# Side-chain chemistry at a strand and helix site on a sulfur carrier protein

A protein surface that places a β-strand beside a helix poses a mixed chemical problem. Its backbone groups need hydrogen-bond partners, its nonpolar side chains favor shelter from water, and its charges must stay solvated or find a counterpart. The site considered here lies on the molybdopterin synthase sulfur carrier subunit of a Chloroflexota bacterium, and the binder is a 68-residue miniprotein. All structures and effects on binding are computed estimates, untested by experiment.

Target sequence: MKINILFFSNLKQYSKNFTLCLENTNELTLLELQNILVQKIPELKNILNNIAFAINQEYVANSNVKIVDHDEVALIPPVSGG

Starting binder sequence: QPEPYIMGNFLFVPFEPEDEEFTGEAWYILDKDDNVVGEDFIEEDEDGNITVTIRAKNKAVRKSILSQ

Predicted structure:
Amino acid sequence: MKINILFFSNLKQYSKNFTLCLENTNELTLLELQNILVQKIPELKNILNNIAFAINQEYVANSNVKIVDHDEVALIPPVSGG
Amino acid sequence: QPEPYIMGNFLFVPFEPEDEEFTGEAWYILDKDDNVVGEDFIEEDEDGNITVTIRAKNKAVRKSILSQ
């Protein structure tokens, strides 16, 4: 499976695009994706609780949501400057 | 050369792929018996685009690796 992860606004300082390729995989949870992102970009660990996630342009609130092949996952920071 | 590291129940050992155009980091994923059970490839270009490829021997091994 292949997942494209998009970093919005000031999050682009960590990566503009992140592509995840998993072999022999039909499903991935958002929690598992978050673990991979923190593993590869440790700086995300402290801000992840404040970041909103969207799958295919729809916000998700549950980290058990399933991600499928060709999904786009967006990381969206809070709108307030502070 | 990066150093091997442990994450959960797995040892990550760096290696150089045969593809000389590969410029990222490549890691074998070993279980406690030193069997290769997966591979982890990380590439970053000059624009900050990251590509991560994770191979695992089977679904159970992959789920274990991703849960660390």
């Amino acid at each position: 499976m292949k997942i494209n992860i998009l970093f919005f606004s000031n999050l682009k300082q960590y990566s503009k695009n992140f592509t995840l390729c998993l072999e022999n995989t039909n499903e991935l949870t958002l929690l598992e994706l978050q673990n991979i992102l923190v593993q590869k970009i440790p700086e995300l660990k402290n801000i992840l609780n404040n970041i909103a996630f969207a799958i295919n342009q729809e916000y998700v609130a549950n980290s058990n949501v399933k991600i499928v092949d060709h999904d786009e996952v967006a990381l969206i920071p809070p709108v307030s400057g502070g | 050369q990066p150093e091997p590291y442990i994450m959960g129940n797995f040892l990550f050992v760096p290696f150089e792929p045969e593809d000389e155009e590969f410029t990222g980091e490549a890691w074998y994923i070993l279980d406690k018996d030193d069997n290769v059970v997966g591979e982890d490839f990380i590439e970053e270009d000059e624009d900050g685009n990251i590509t991560v490829t994770i191979r695992a021997k089977n679904k159970a091994v992959r789920k274990s690796i991703l849960s660390q």

In the starting model, the binder's fifth strand pairs with the target strand from Asn17 to Glu23. The binder's helix reaches target Leu22, Thr25 and Ile36, while its first and fourth strands meet target Gln39 and Lys40. Each trial makes substitutions in the best binder so far, called the reference, and is compared with it.

## Trial 1. Positions 48 and 50

Changing glycine 48 to glutamine and isoleucine 50 to methionine is predicted to be harmless. Both lie in the pairing strand. Gln48 forms backbone hydrogen bonds with target Ser15 and Lys16, which the glycine only grazes. Met50 keeps the strand pairing and extends its packing from target Phe18 to Ser15 and Ile41. These added contacts bring no clear advantage, and the reference stands.

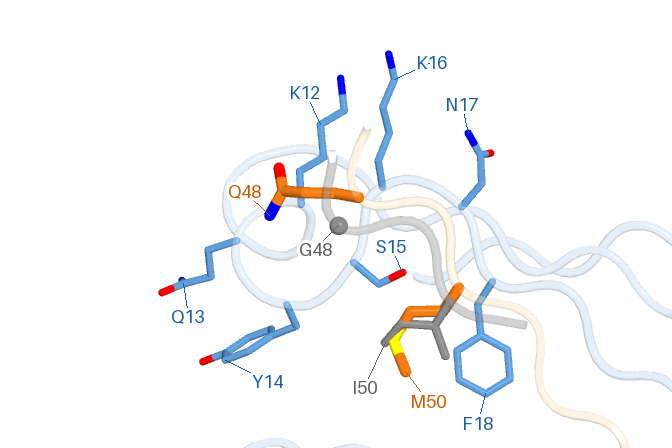
Glycine 48 to glutamine and isoleucine 50 to methionine near target Ser15, Lys16 and Phe18, with old side chains gray, new ones orange and target residues blue. Here and below, any dashes link polar atoms that lie close in one sampled model; the description keeps to bonds found in a majority of the models.

## Trial 2. Positions 7 and 49

Substituting methionine 7 to lysine and asparagine 49 to aspartate leaves the score essentially level. Lys7, in the first strand, rests against target Gln39 as methionine does. Asp49 still touches target Asn17, but now hydrogen bonds to its backbone. Neither new charge finds a salt-bridge partner on the target, and neither is kept.

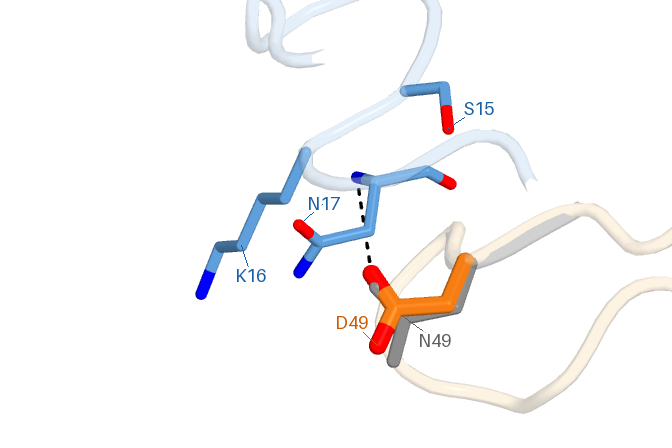
Asparagine 49 to aspartate beside target Ser15, Lys16 and Asn17.

## Trial 3. Positions 7 and 53

With methionine 7 to tyrosine and threonine 53 to glutamate, the design outperforms the reference in silico. Tyr7 retains the packing on target Gln39 and adds a hydrogen bond to the backbone of Asn35. Glu53 lies against target Cys21, as threonine does, despite the nearby like charge of Glu23. Binder Tyr5 also bonds to Gln39, though it does so in trial 2 without benefit. Tyrosine's broad ring and hydroxyl plausibly suit this polar helix face, but the paired substitutions cannot be credited separately. Both enter the reference.

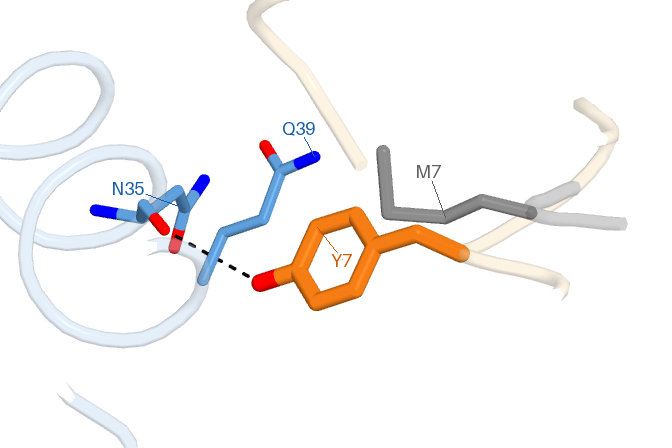
Methionine 7 to tyrosine beside target Asn35 and Gln39.

## Trial 4. Position 54

Isoleucine 54 to histidine is predicted to destabilize the complex severely. The isoleucine pairs through its backbone with target Cys21 and packs against Leu22 and Ile36. The variant yields no reliable binding arrangement, so its contacts cannot be read. A polar, flat imidazole probably fits poorly among these aliphatic groups. Isoleucine stays.

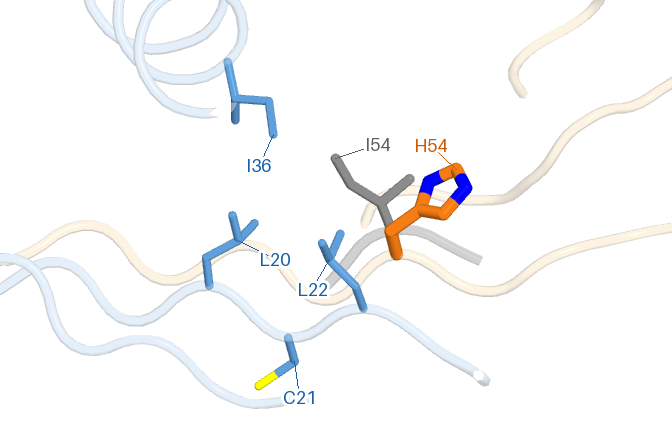
Isoleucine 54 to histidine near target Leu20, Cys21, Leu22 and Ile36, with the variant laid onto the earlier pose.

## Trial 5. Position 47

Aspartate 47 to histidine makes no appreciable difference in silico. Either side chain at this loop position only brushes target Lys16, which suggests that the negative charge contributes little. The reference is unchanged.

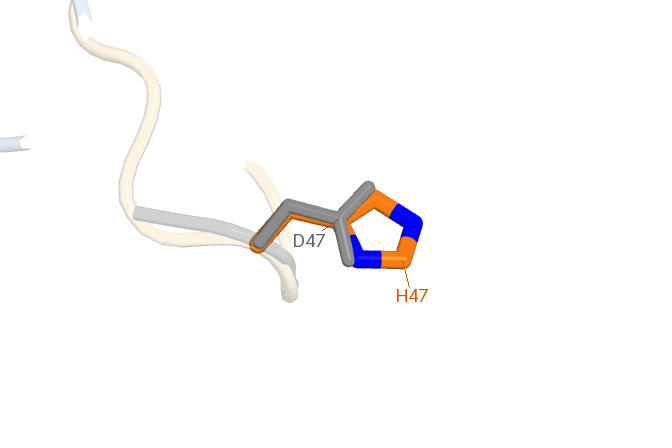
Aspartate 47 to histidine, with no target residue close enough to be drawn.

## Trial 6. Positions 54 and 62

Together, isoleucine 54 to leucine and arginine 62 to phenylalanine are predicted to be neutral. Leu54 preserves the strand pairing and contact with target Leu22, but not with Ile36. In the binder helix, Phe62 exchanges arginine's hydrogen bonds to target Glu23, Asn24 and Thr25 for packing along Leu22 to Thr25. Binder Leu66 meanwhile loses its contact with Leu22. Gains and losses may cancel, and the pair is set aside.

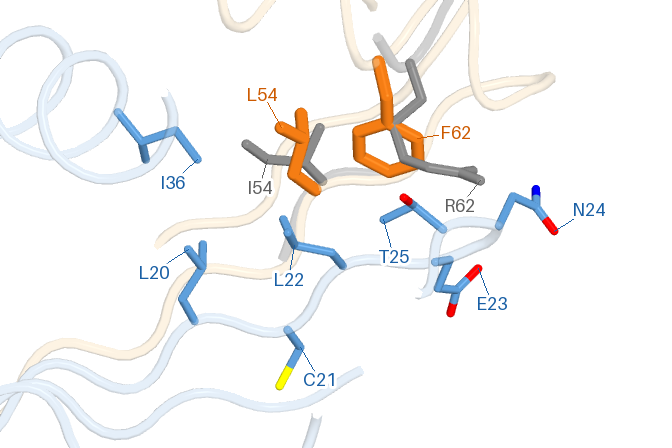
Isoleucine 54 to leucine and arginine 62 to phenylalanine near target Leu22, Glu23, Asn24, Thr25 and Ile36.

## Trial 7. Position 62

Arginine 62 to methionine, made alone, is superior by the score. Met62 gives up the arginine's hydrogen bonds and packs on target Leu22, Glu23 and Thr25. Binder Leu66 now reaches target Leu28, and the backbone of binder Ala56 bonds to Asn24. A flexible nonpolar chain seems to cover Leu22 without crowding its neighbors, which may be worth more than polar bonds for which water competes. Met62 is carried forward.

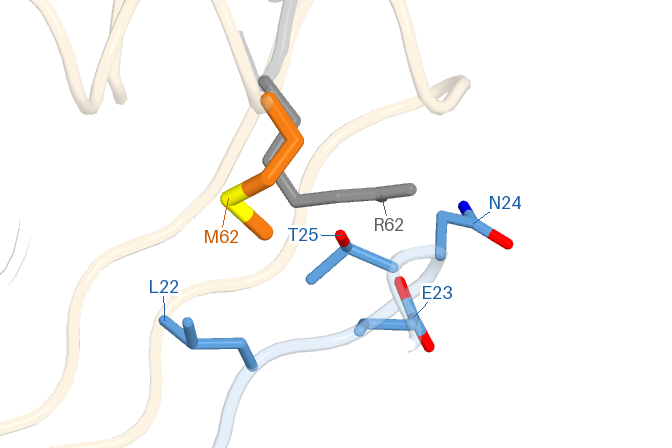
Arginine 62 to methionine against target Leu22, Glu23, Asn24 and Thr25.

## Trial 8. Position 59

The charge reversal lysine 59 to glutamate is predicted to be harmless. This helix position has only glancing contact with the target loop around Asn24 in either form, so its charge appears to matter little. Lysine is retained.

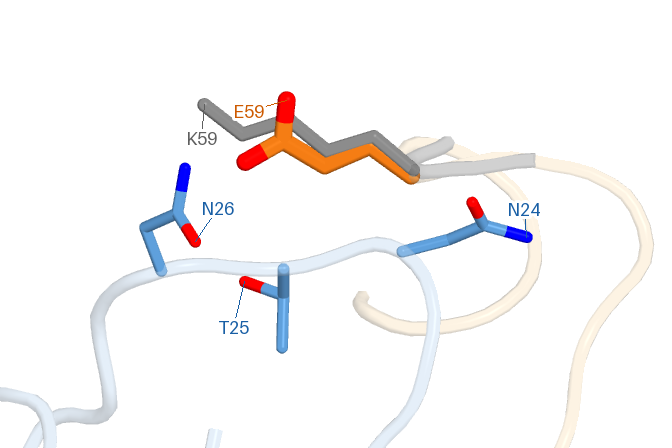
Lysine 59 to glutamate near target Asn24, Thr25 and Asn26.

## Trial 9. Position 63

After lysine 63 to tyrosine, the design underperforms by a wide margin in silico. The lysine, on the binder helix, forms a salt bridge with target Glu32. Tyrosine instead lies against target Ile36, and the binder adopts a different pose. The charge pair may help locate the helix, although the bulky ring could also drive the shift. The substitution is discarded.

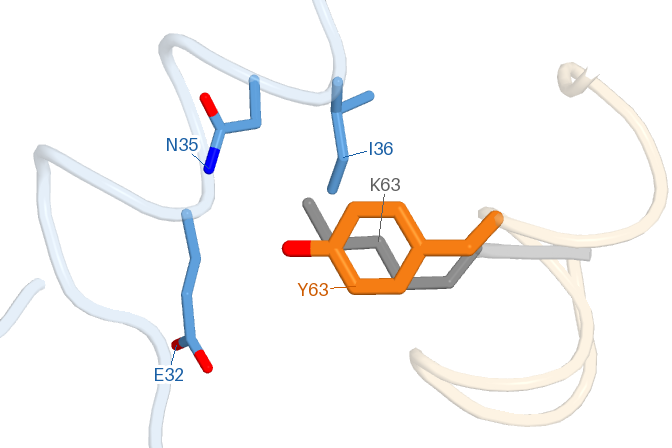
Lysine 63 to tyrosine near target Glu32, Asn35 and Ile36, with the old binder laid onto the new pose.

## Trial 10. Positions 12 and 52

The combination of phenylalanine 12 to histidine and valine 52 to threonine is predicted to be very harmful. Phe12, in the second strand, is marginal to target Gln39, and histidine makes no steady contact. Val52 is central, packing on target Phe18, Leu20 and Lys40. Thr52 loses that packing and the backbone bond to Cys21. Since threonine resembles valine in shape, burial of its hydroxyl is a likely cause, but His12 could also disturb the binder's own fold. Neither is kept.

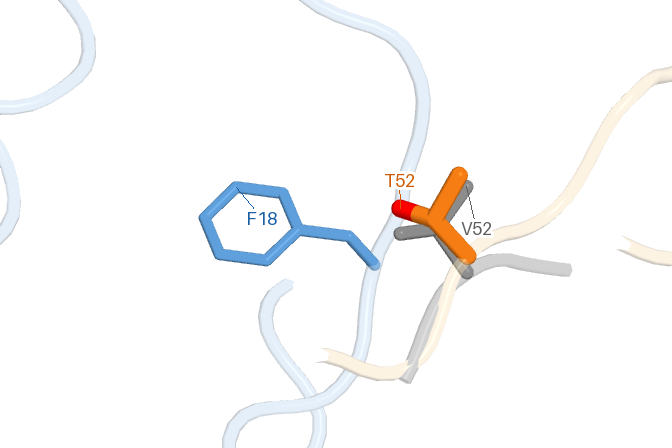
Valine 52 to threonine near target Phe18, with the old binder laid onto the new pose.

## Trial 11. Positions 53 and 66

Glutamate 53 to methionine with leucine 66 to phenylalanine is inferior by the score. Met53 touches target Cys21 much as before. The larger change is on the helix, where Leu66 nestles among target Leu22, Leu28, Glu32 and Ile36. Phe66 keeps only Ile36 of these and adds Gln39. The ring may be too large for the recess, though its effect is not isolated. The reference stands.

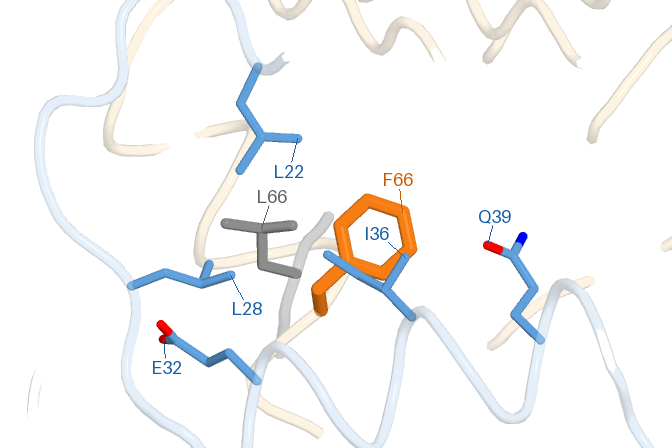
Leucine 66 to phenylalanine among target Leu22, Leu28, Glu32, Ile36 and Gln39.

## Trial 12. Positions 7 and 67

Returning tyrosine 7 to methionine while changing serine 67 to glycine is predicted to destabilize the complex. Both residues at position 7 pack on target Gln39, and both at position 67 only skim the target helix, so the contacts do not explain the loss. It agrees with a preference for tyrosine in trial 3, but glycine could also loosen the end of the binder helix. Both substitutions are dropped.

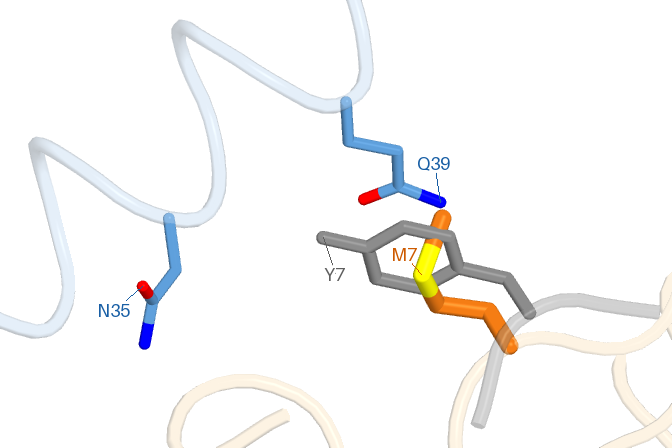
Tyrosine 7 to methionine beside target Asn35 and Gln39.

## Trial 13. Positions 47 and 62

A design carrying aspartate 47 to threonine and methionine 62 to phenylalanine underperforms in silico. Thr47 gains a backbone hydrogen bond to target Lys16. Phe62 touches the same target residues as methionine, but binder Leu66 loses Leu22 and Leu28. Its contact with Leu22 also disappears alongside Phe62 in trial 6, suggesting that the rigid ring displaces its neighbor. The reference keeps Asp47 and Met62.

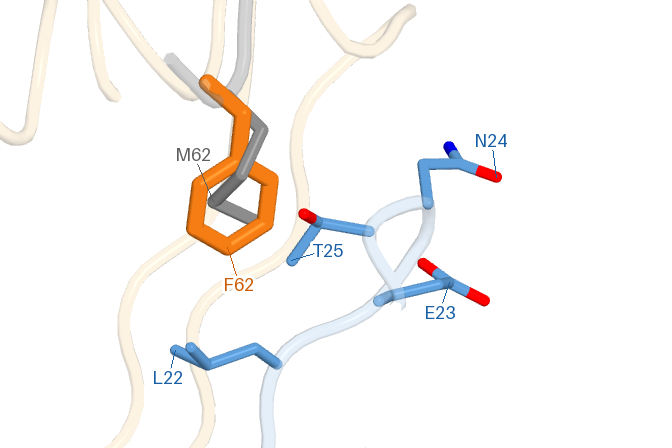
Methionine 62 to phenylalanine against target Leu22, Glu23, Asn24 and Thr25.

## Trial 14. Positions 55 and 57

Arginine 55 to histidine and lysine 57 to serine leave the predicted stability about the same. Near the end of the pairing strand, histidine rests on target Glu23 as arginine does, and loop position 57 remains at the fringe of Asn24. Neither positive charge forms a salt bridge with the target in the reference, which may explain the indifference. The pair is not adopted.

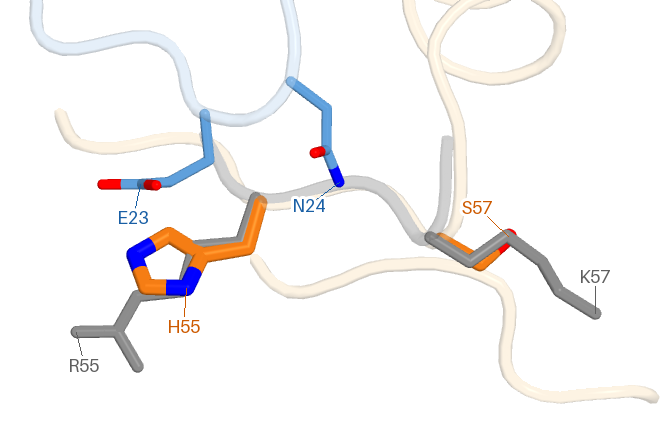
Arginine 55 to histidine and lysine 57 to serine near target Glu23 and Asn24.

## Trial 15. Positions 55 and 63

Exchanging arginine 55 to lysine and lysine 63 to arginine is predicted to be helpful. Lys55 simply maintains the packing on target Glu23. Arg63 preserves the salt bridge to target Glu32 and adds a hydrogen bond to the backbone of Glu27. A guanidinium group can engage several acceptors at once, making Arg63 the likelier source of the gain, although it is not tested alone. Both join the reference.

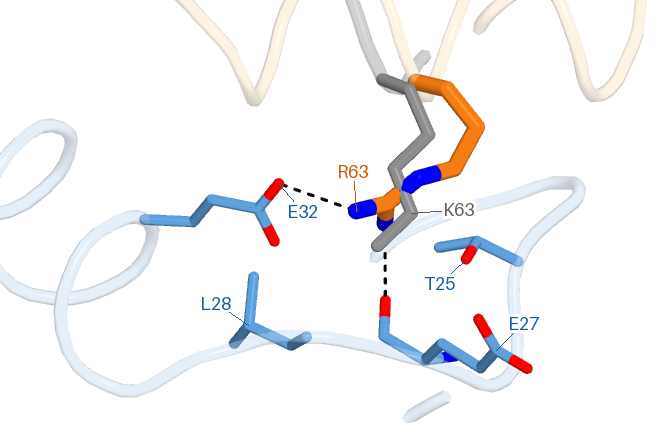
Lysine 63 to arginine near target Thr25, Glu27, Leu28 and Glu32.

## Trial 16. Positions 1 and 51

Glutamine 1 to glycine with threonine 51 to serine is equivalent by the score. The binder's first residue has no lasting contact with the target, and position 51 scarcely meets target Thr19 with or without its methyl group. The reference is unchanged.

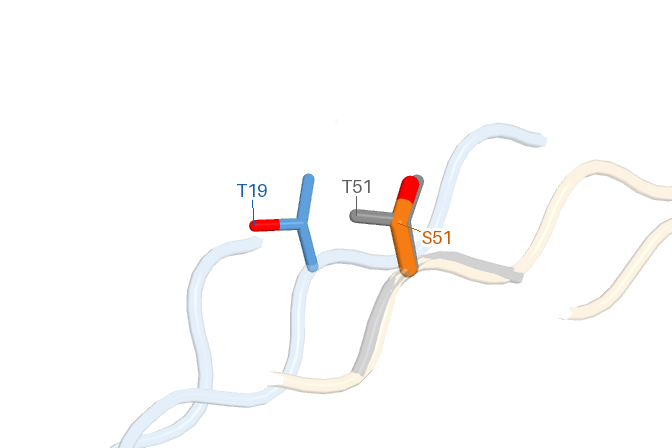
Threonine 51 to serine beside target Thr19.

## Trial 17. Position 54

Shortening isoleucine 54 to valine is predicted to be harmless. Valine keeps the backbone bonds to target Cys21 and Glu23 and the packing on Leu22. Taken with the leucine and histidine variants, this suggests that aliphatic character matters more here than exact size. With no gain from valine, isoleucine remains.

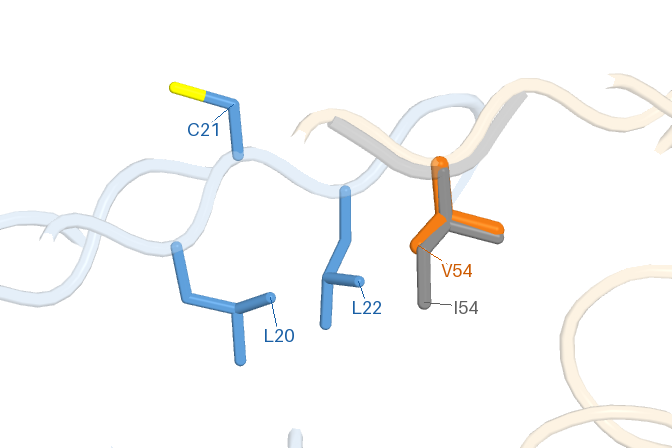
Isoleucine 54 to valine near target Leu20, Cys21 and Leu22.

## The resulting design

The best design is the reference established in trial 15. It differs from the start at Tyr7, Glu53, Lys55, Met62 and Arg63, is far superior by the score, and has a confidently modeled interface.

Final binder sequence: QPEPYIYGNFLFVPFEPEDEEFTGEAWYILDKDDNVVGEDFIEEDEDGNITVEIKAKNKAVMRSILSQ

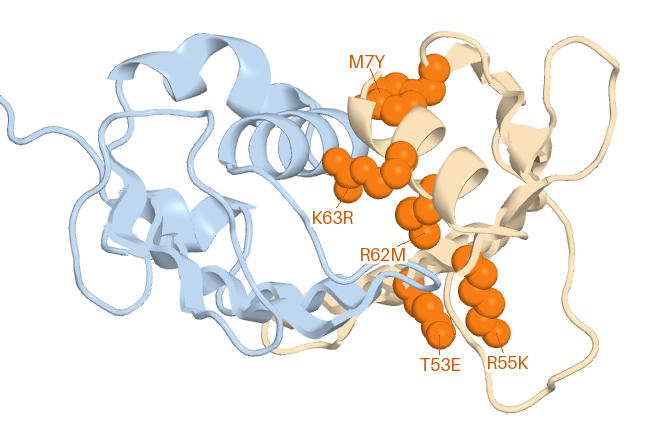
The final complex, with the target pale blue, the binder pale orange and side chains that differ from the start as orange spheres.

## What the predictions favor

The models favor a binder strand, positions 48 to 56, that hydrogen bonds along the target from Ser15 to Asn24 and presents nonpolar side chains at 50, 52 and 54. Isoleucine or methionine suits position 50 against target Phe18, valine suits 52 against Phe18 and Leu20, and isoleucine, leucine or valine suits 54 against Leu22.

On the binder helix, the predictions favor flexible methionine at 62 and leucine at 66, which together cover target Leu22, Leu28 and Ile36. Position 63 appears to need a positive charge for target Glu32, probably best supplied by arginine. Tyrosines at binder positions 5 and 7 meet target Gln39, while binder Asp40 and Ile42 engage target Lys40, although only position 7 among these is varied.

The features to avoid are polar side chains at 52 or 54 and aromatic rings in place of Met62, Arg63 or Leu66, with the firmest evidence at 54 and 63, where single substitutions are predicted to be very harmful. Peripheral positions such as 1, 51, 57 and 59 tolerate the changes tried but offer no predicted gain.